# Substitutions in a minibinder against a VOC family protein

The target is a VOC family protein from Microbacteriaceae.

Target sequence: MSQKITPFLWFGGRLGEAIELYTSTFPDSEVLETVDRDGQLFTANFRIGGIEVSGMNVPEGPVFNEAISLVVDCDDQAEVDRYWEALTAGGGREDRCGWLVDPFGVSWQITPRRLIELVNDPDPARAQRAMEEMLTQNKIDIAAIERAADG

Starting binder, 69 residues: GEGLSLEELIERLERVIYKFSAPMANTIRWIIQQARRTGSKEQALENLKILMKYGSDEEKEIYREEIAQ

Here is the predicted structure of the unmutated complex.
């Protein structure tokens, strides 16, 4: 089945580093195609987490901002911890409520399914306590949010 | 927003949400969604009060000037 829509990202000169980070971090990842210009990486097609992406080195292009972000589905705390560590290392930046900016300026949300369940608990008091605990965190700590919801 | 209807509160939030950082704005969107589903202005105001404890000084000022007025 072909992918009808492919994200196309400009990396300002750091495309090779970005590919290495993403393909070493996410499952179902690989480099599919690269094009060099004057002996240097110019464009690439690659897959990360099962999604094909195109990238290009554009030294003088626009930079990423938080208007677009990549949401990562995490099954448990171990997966949250692994992605958080990988994406914030080497010049990345933590933000609150599971948001982060990676070393290339790409915004991510490392927000496990369990967090979504807790902040949408049918009991409004539990949902509110979960939301309040989430607001104290950068990296999501599922157990802490569960304890807060339980009161 | 204490004298506002729920819909007026939501309209104010929607008008200024872009001035908040992404995590704060996403939480405001969640507050709006809960408010529309429950119909409870009181719950929305309580959630906003909680949220603003974690806002930057600039974000708290936006709340005071644009939402709470």
């Amino acid at each position: 089945m072909s992918q009808k829509i492919t994200p196309f990202l400009w990396f300002g000169g750091r495309l090779g580093e970005a590919i290495e980070l993403y393909t070493s971090t996410f499952p179902d990842s690989e480099v599919l195609e690269t094009v060099d210009r004057d002996g240097q990486l110019f464009t690439a097609n690659f897959r990360i987490g099962g999604i094909e992406v195109s990238g290009m080195n554009v030294p003088e292009g626009p930079v990423f901002n938080e208007a677009i972000s990549l949401v990562v589905d995490c099954d448990d705390q171990a997966e949250v911890d692994r992605y958080w560590e990988a994406l914030t290392a080497g010049g990345g930046r933590e933000d609150r409520c599971g948001w982060l900016v990676d070393p290339f300026g790409v915004s991510w949300q490392i927000t496990p399914r369990r967090l979504i369940e807790l902040v949408n608990d049918p009991d409004p008091a539990r949902a509110q306590r979960a939301m309040e605990e989430m607001l104290t965190q950068n990296k999501i700590d599922i157990a802490a949010i569960e304890r807060a919801a339980d009161g | 927003g204490e004298g506002l209807s729920l819909e007026e509160l939501i309209e104010r939030l929607e008008r200024v949400i872009y001035k908040f950082s992404a995590p704060m704005a996403n939480t405001i969107r969640w507050i709006i969604q809960q408010a529309r589903r429950t119909g409870s202005k009181e719950q929305a105001l309580e959630n906003l009060k909680i949220l603003m404890k974690y806002g930057s000084d600039e974000e708290k000022e936006i709340y005071r000037e644009e939402i709470a007025q």

The site combines a helical region, including target I116, V119, Q128, M131, E132, M134 and L135, with a patch around target R96 and W99. The binder meets it with its second and third helices. All structures and changes in binding here are computed, not measured.

Each candidate is made from the best design so far, called the reference, and compared with it. Substitutions always belong to the binder.

## A22->I/E46->D/Y54->W

With A22->I/E46->D/Y54->W introduced, predicted affinity falls sharply. In the reference, A22 lies against target E66 and W99, E46 against target Q128, and Y54 against target L135 and T136. The larger side chains may not fit, but the candidate has no reliable pose to show this.

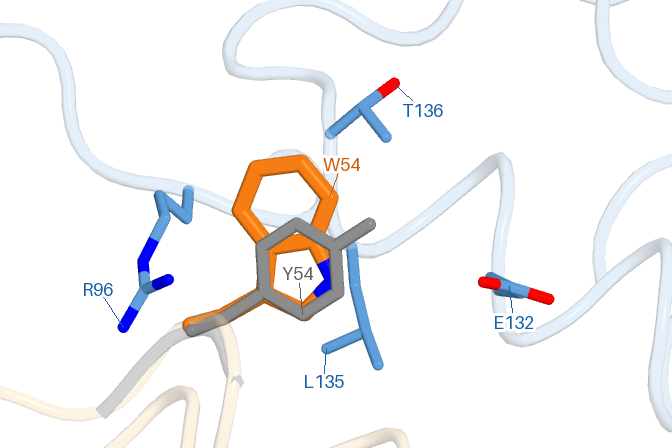
Y54->W laid onto the reference pose near target R96, L135 and T136, with the old side chain gray, the new one orange and target residues blue. The close-ups each come from a single predicted structure, whose polar contacts are dashed; the text follows the consensus of the predictions, so the two can differ.

## Q43->W

As a result of Q43->W, computed affinity decreases greatly. Q43, in the third helix, only grazes target P124. A rigid indole may be too bulky there, though the modelled pose is too uncertain to say.

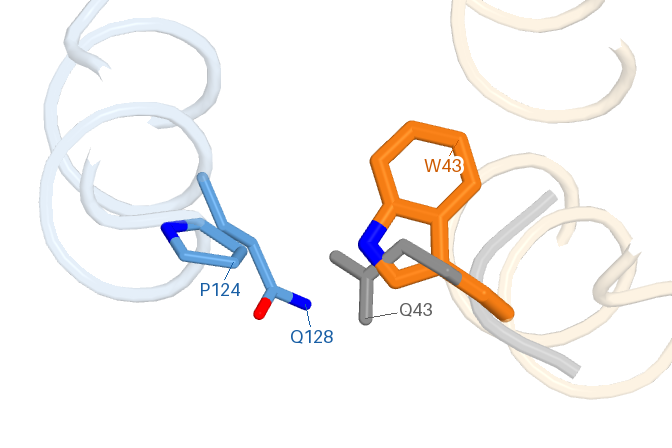
Q43->W with target P124 and Q128.

## Q43->M/Y54->L/E59->R

With Q43->M/Y54->L/E59->R in place, the binder is predicted to roughly match the reference, which stays. The flexible M43 rests on target Q128. L54 keeps the backbone hydrogen bond to target R96 and the contact with T136 but loses L135, while position 59 remains off the interface. Gains and losses may cancel.

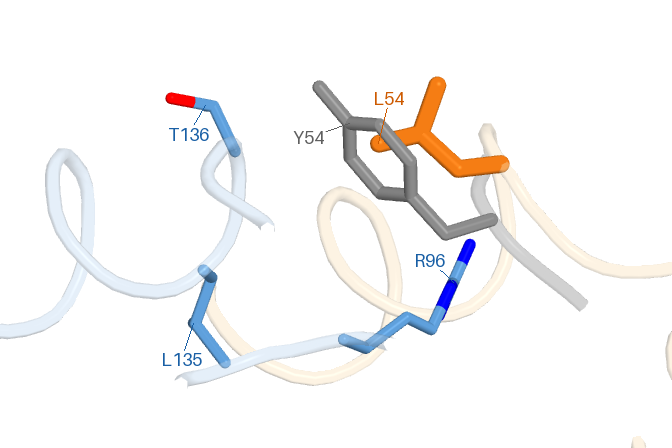
Y54->L with target R96, L135 and T136, the old binder laid onto the new pose.

## Q43->D

Incorporating Q43->D is expected to reduce affinity. The shorter aspartate gives up the light touch on target P124 and finds no steady partner. It also puts a negative charge one helical turn from binder E46, which may be unfavorable.

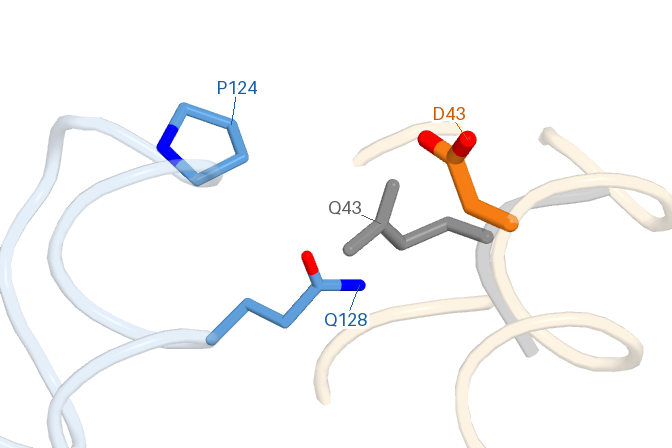
Q43->D with target P124 and Q128.

## M24->F

The binder is altered by M24->F. Its predicted grip is kept about as it was. In the second helix, M24 brushes target R96, and phenylalanine leans on it more fully. The added contact brings no evident benefit, so methionine stays.

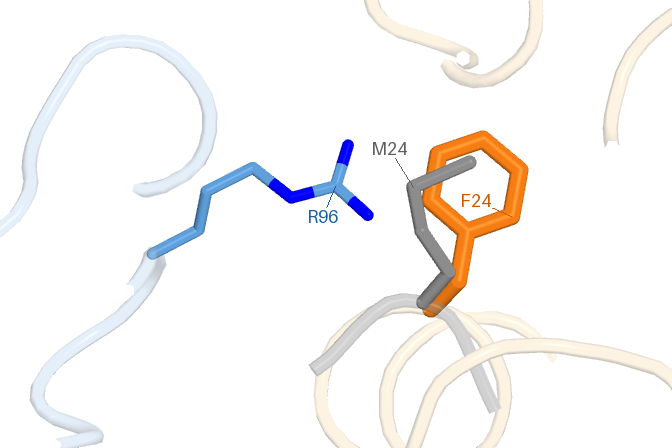
M24->F with target R96.

## N26->T

With N26->T introduced, predicted affinity rises, giving a new reference. N26 skims target W99 and Q109, and threonine only W99, so the gain probably arises elsewhere along the second helix. Binder W30 trades target M131 and a hydrogen bond to the V119 backbone for I116 and M134, while binder I31 settles on M131. These nonpolar side chains may now fit together better.

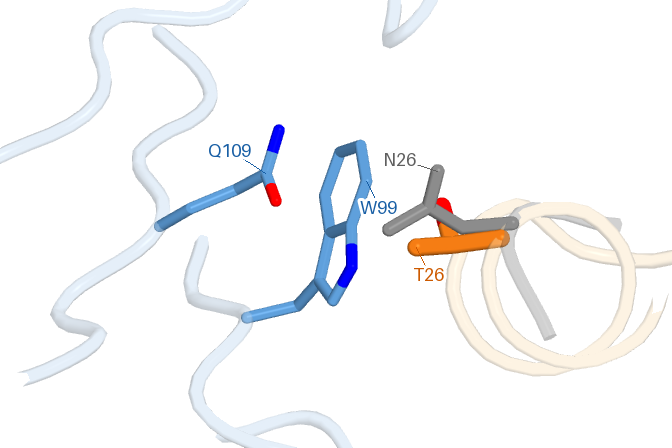
N26->T with target W99 and Q109.

## P23->V/I31->A/Y54->D

As a result of P23->V/I31->A/Y54->D, computed affinity decreases greatly. V23 retains most of proline's partners but loses target C97, and A31 is too short to reach target M131. D54 leaves target L135 and T136 and no longer hydrogen bonds to R96. Lost nonpolar packing is a likely cause, though no single substitution can be blamed.

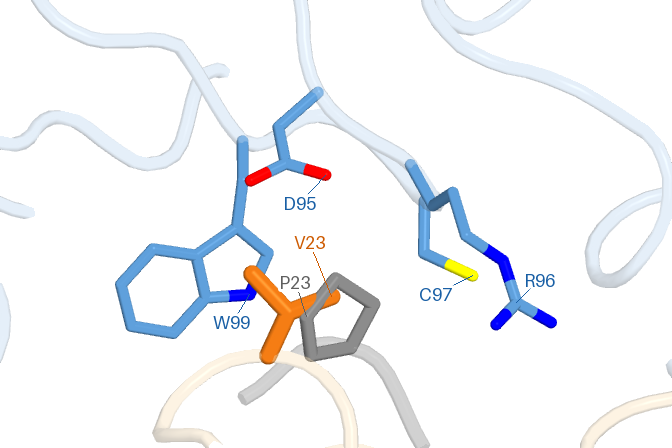
P23->V with target D95, R96, C97 and W99.

## I31->A/Q34->E/T38->L/L51->F

With I31->A/Q34->E/T38->L/L51->F in place, the binder is predicted to underperform the reference. A31 again loses target M131. E34 meets target P124, while L38 makes no lasting contact. F51 extends beyond target L135 to Q128 and M131, but binder N47 loses both of those partners. The ring may simply displace useful contacts.

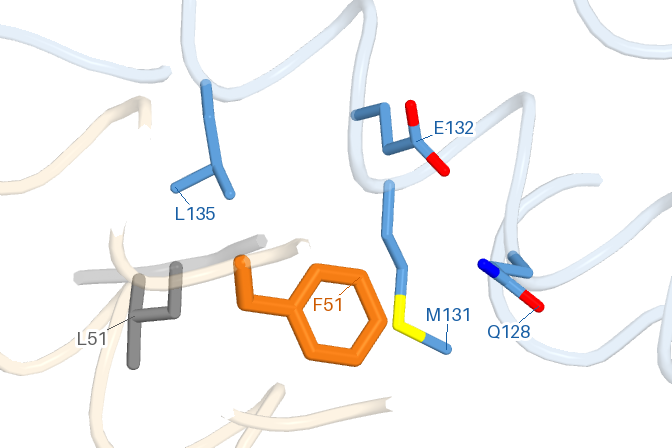
L51->F with target Q128, M131, E132 and L135.

## Q34->R

Incorporating Q34->R is expected to boost affinity, and it is carried forward. Near the end of the second helix, Q34 makes only glancing contact with target V119, D121 and A127. Arginine hydrogen bonds to the backbone of target D121, and its reach and positive charge plausibly suit this acidic loop. Binder Y54 also gains a hydrogen bond to target E132.

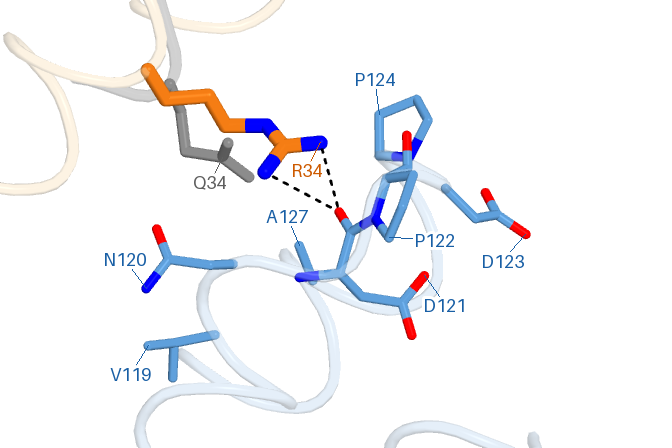
Q34->R with target V119, N120, D121 and A127.

## Q43->D with T26 and R34 present

The binder is altered by Q43->D, now on the updated reference. Its predicted grip is thereby loosened. Position 43 gives up packing on target P124 and hydrogen bonds to Q128, but binder N47 loses its own bond to Q128. One bond merely replaces another, and binder E46 is still nearby.

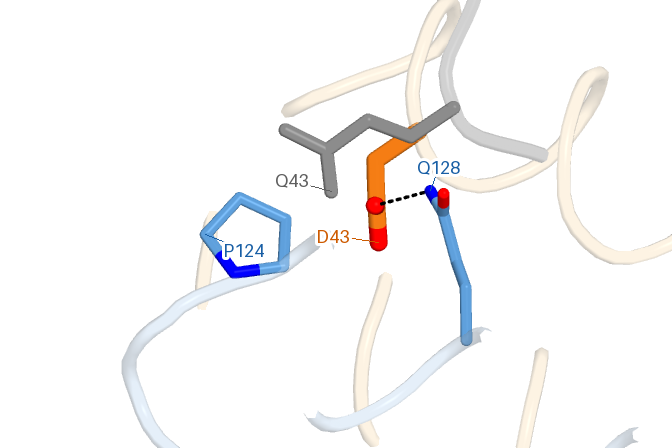
Q43->D with target P124 and Q128.

## T26->N/W30->R/R34->Q

With T26->N/W30->R/R34->Q introduced, predicted affinity falls steeply. N26 hydrogen bonds to target Q109, and Q34 exchanges the backbone of target D121 for those of V119 and A127. R30 only skirts the surface where tryptophan covered target I116, V119 and M134. A charge probably suits this greasy patch poorly, but two earlier gains are also undone.

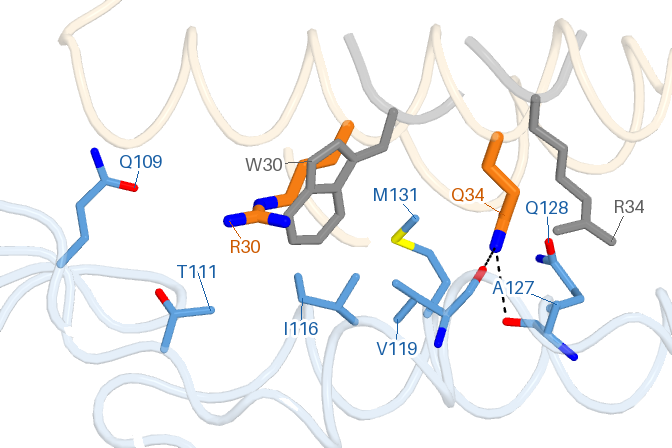
R34->Q and W30->R with target I116, V119, A127 and M131.

## W30->M

As a result of W30->M, computed affinity holds about level, and tryptophan stays. Methionine keeps target V119 but loses I116 and M134. Nonpolar character may matter more here than the ring itself.

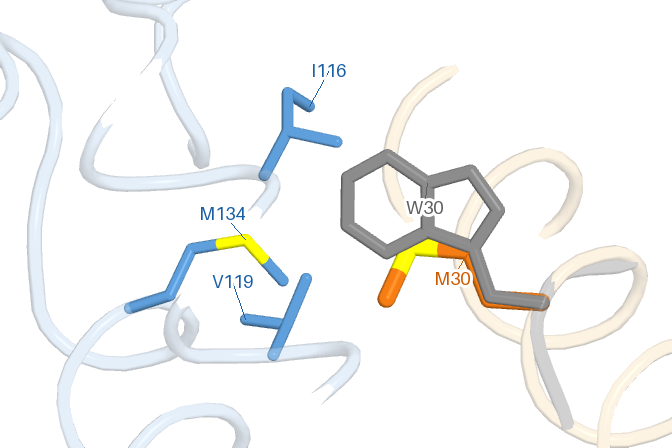
W30->M with target I116, V119 and M134.

## P23->Y

With P23->Y in place, the binder is predicted to fall far short of the reference. Tyrosine hydrogen bonds to target R96 but abandons D95 and W99, and binder Y54 loses target E132. Compact proline, early in the second helix, probably fits this patch in a way the long aromatic side chain cannot.

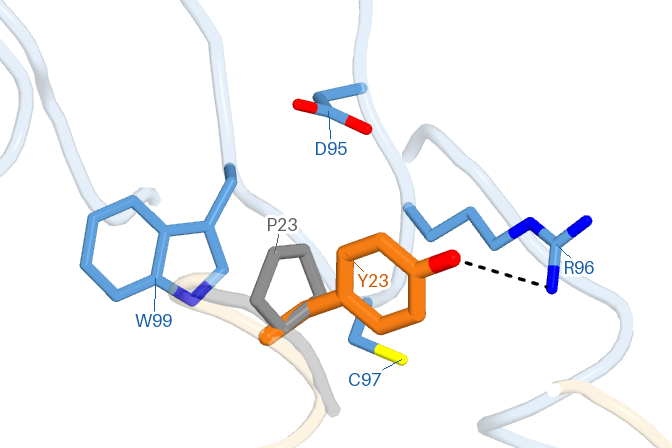
P23->Y with target D95, R96, C97 and W99.

## Q43->D/A44->T/E46->A

Incorporating Q43->D/A44->T/E46->A is expected to boost affinity, making this the reference. D43 again takes over the hydrogen bond to target Q128 from binder N47. T44 has no steady target contact, and A46, like the glutamate before it, hardly reaches Q128. Binder R34 adds a bond to the backbone of target N120.

Since Q43->D alone is unfavorable, its companions evidently matter. Removing E46 may relieve repulsion with D43, but that effect cannot be separated from the one at position 44.

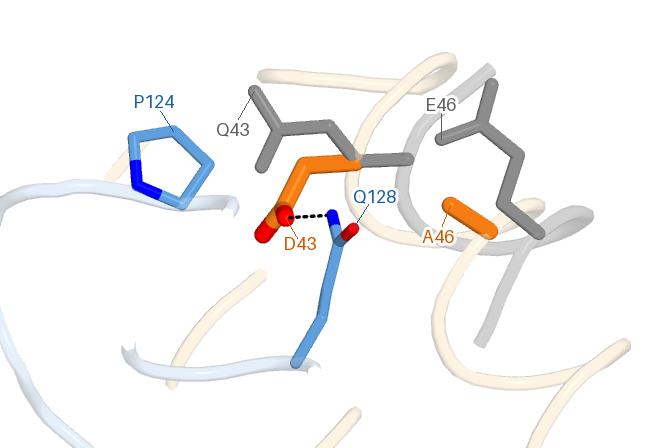
Q43->D and E46->A with target P124 and Q128.

## E11->D

The binder is altered by E11->D. Its predicted grip is essentially unchanged, and E11 stays. This first-helix position has no steady target contact with either residue, and the charge is conserved.

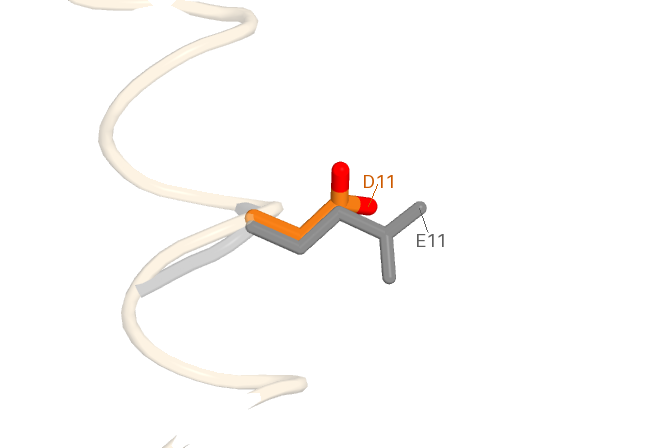
E11->D, with no target residue close enough to draw.

## G1->S/T27->V/I62->A/R64->E

With G1->S/T27->V/I62->A/R64->E introduced, predicted affinity rises, and all four are kept. Valine replaces threonine's hydroxyl with a methyl group, retaining target M131 and adding M134, although binder P23 loses target C97. The other substitutions lie off the interface, at the N-terminus and in the fourth helix. A better nonpolar match at position 27 is a plausible explanation, but it is not tested alone.

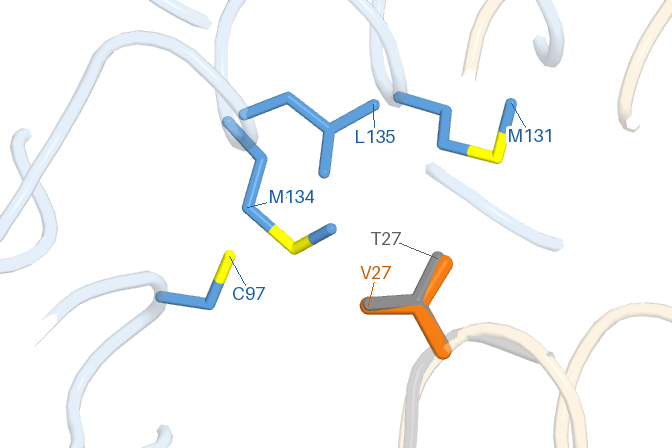
T27->V with target C97, M131, M134 and L135.

## What the target wants from a binder

This last candidate is the best overall, with a confidently modelled interface and far stronger predicted binding than the start. It carries G1->S/N26->T/T27->V/Q34->R/Q43->D/A44->T/E46->A/I62->A/R64->E.

Final sequence: SEGLSLEELIERLERVIYKFSAPMATVIRWIIQRARRTGSKEDTLANLKILMKYGSDEEKEAYEEEIAQ

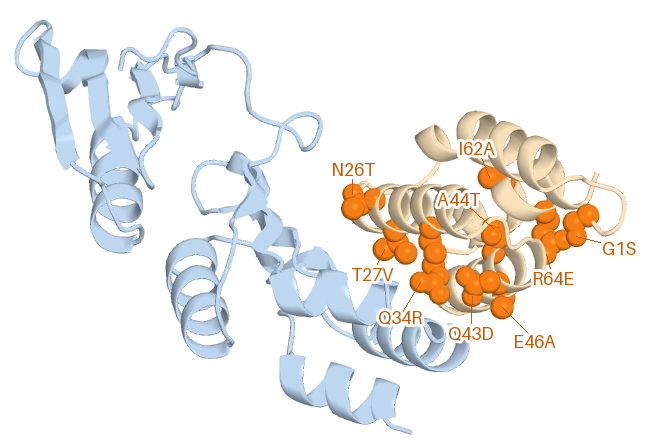
The final complex, with the target pale blue, the binder pale orange and side chains that differ from the start as orange spheres.

The predictions favor a nonpolar center, with binder V27, W30, I31, I50 and L51 covering target I116, V119, M131, M134 and L135. Methionine also serves at binder position 30. Beside target W99, they favor compact binder residues: A22, P23 and T26.

Around this center, the favored designs use polar groups. Binder R34 and R37 hydrogen bond to the target's N120 and D121 loop. Binder K53 forms a salt bridge with target E132, and binder Y54 hydrogen bonds to E132 and R96 while covering L135 and T136. Binder D43 bonds to target Q128, but is favored only in the company of T44 and A46.

The predictions argue against tyrosine at binder position 23 and tryptophan at 43. Less directly, since these come in combinations, they disfavor shortening I31 or placing a charge at 30 or 54.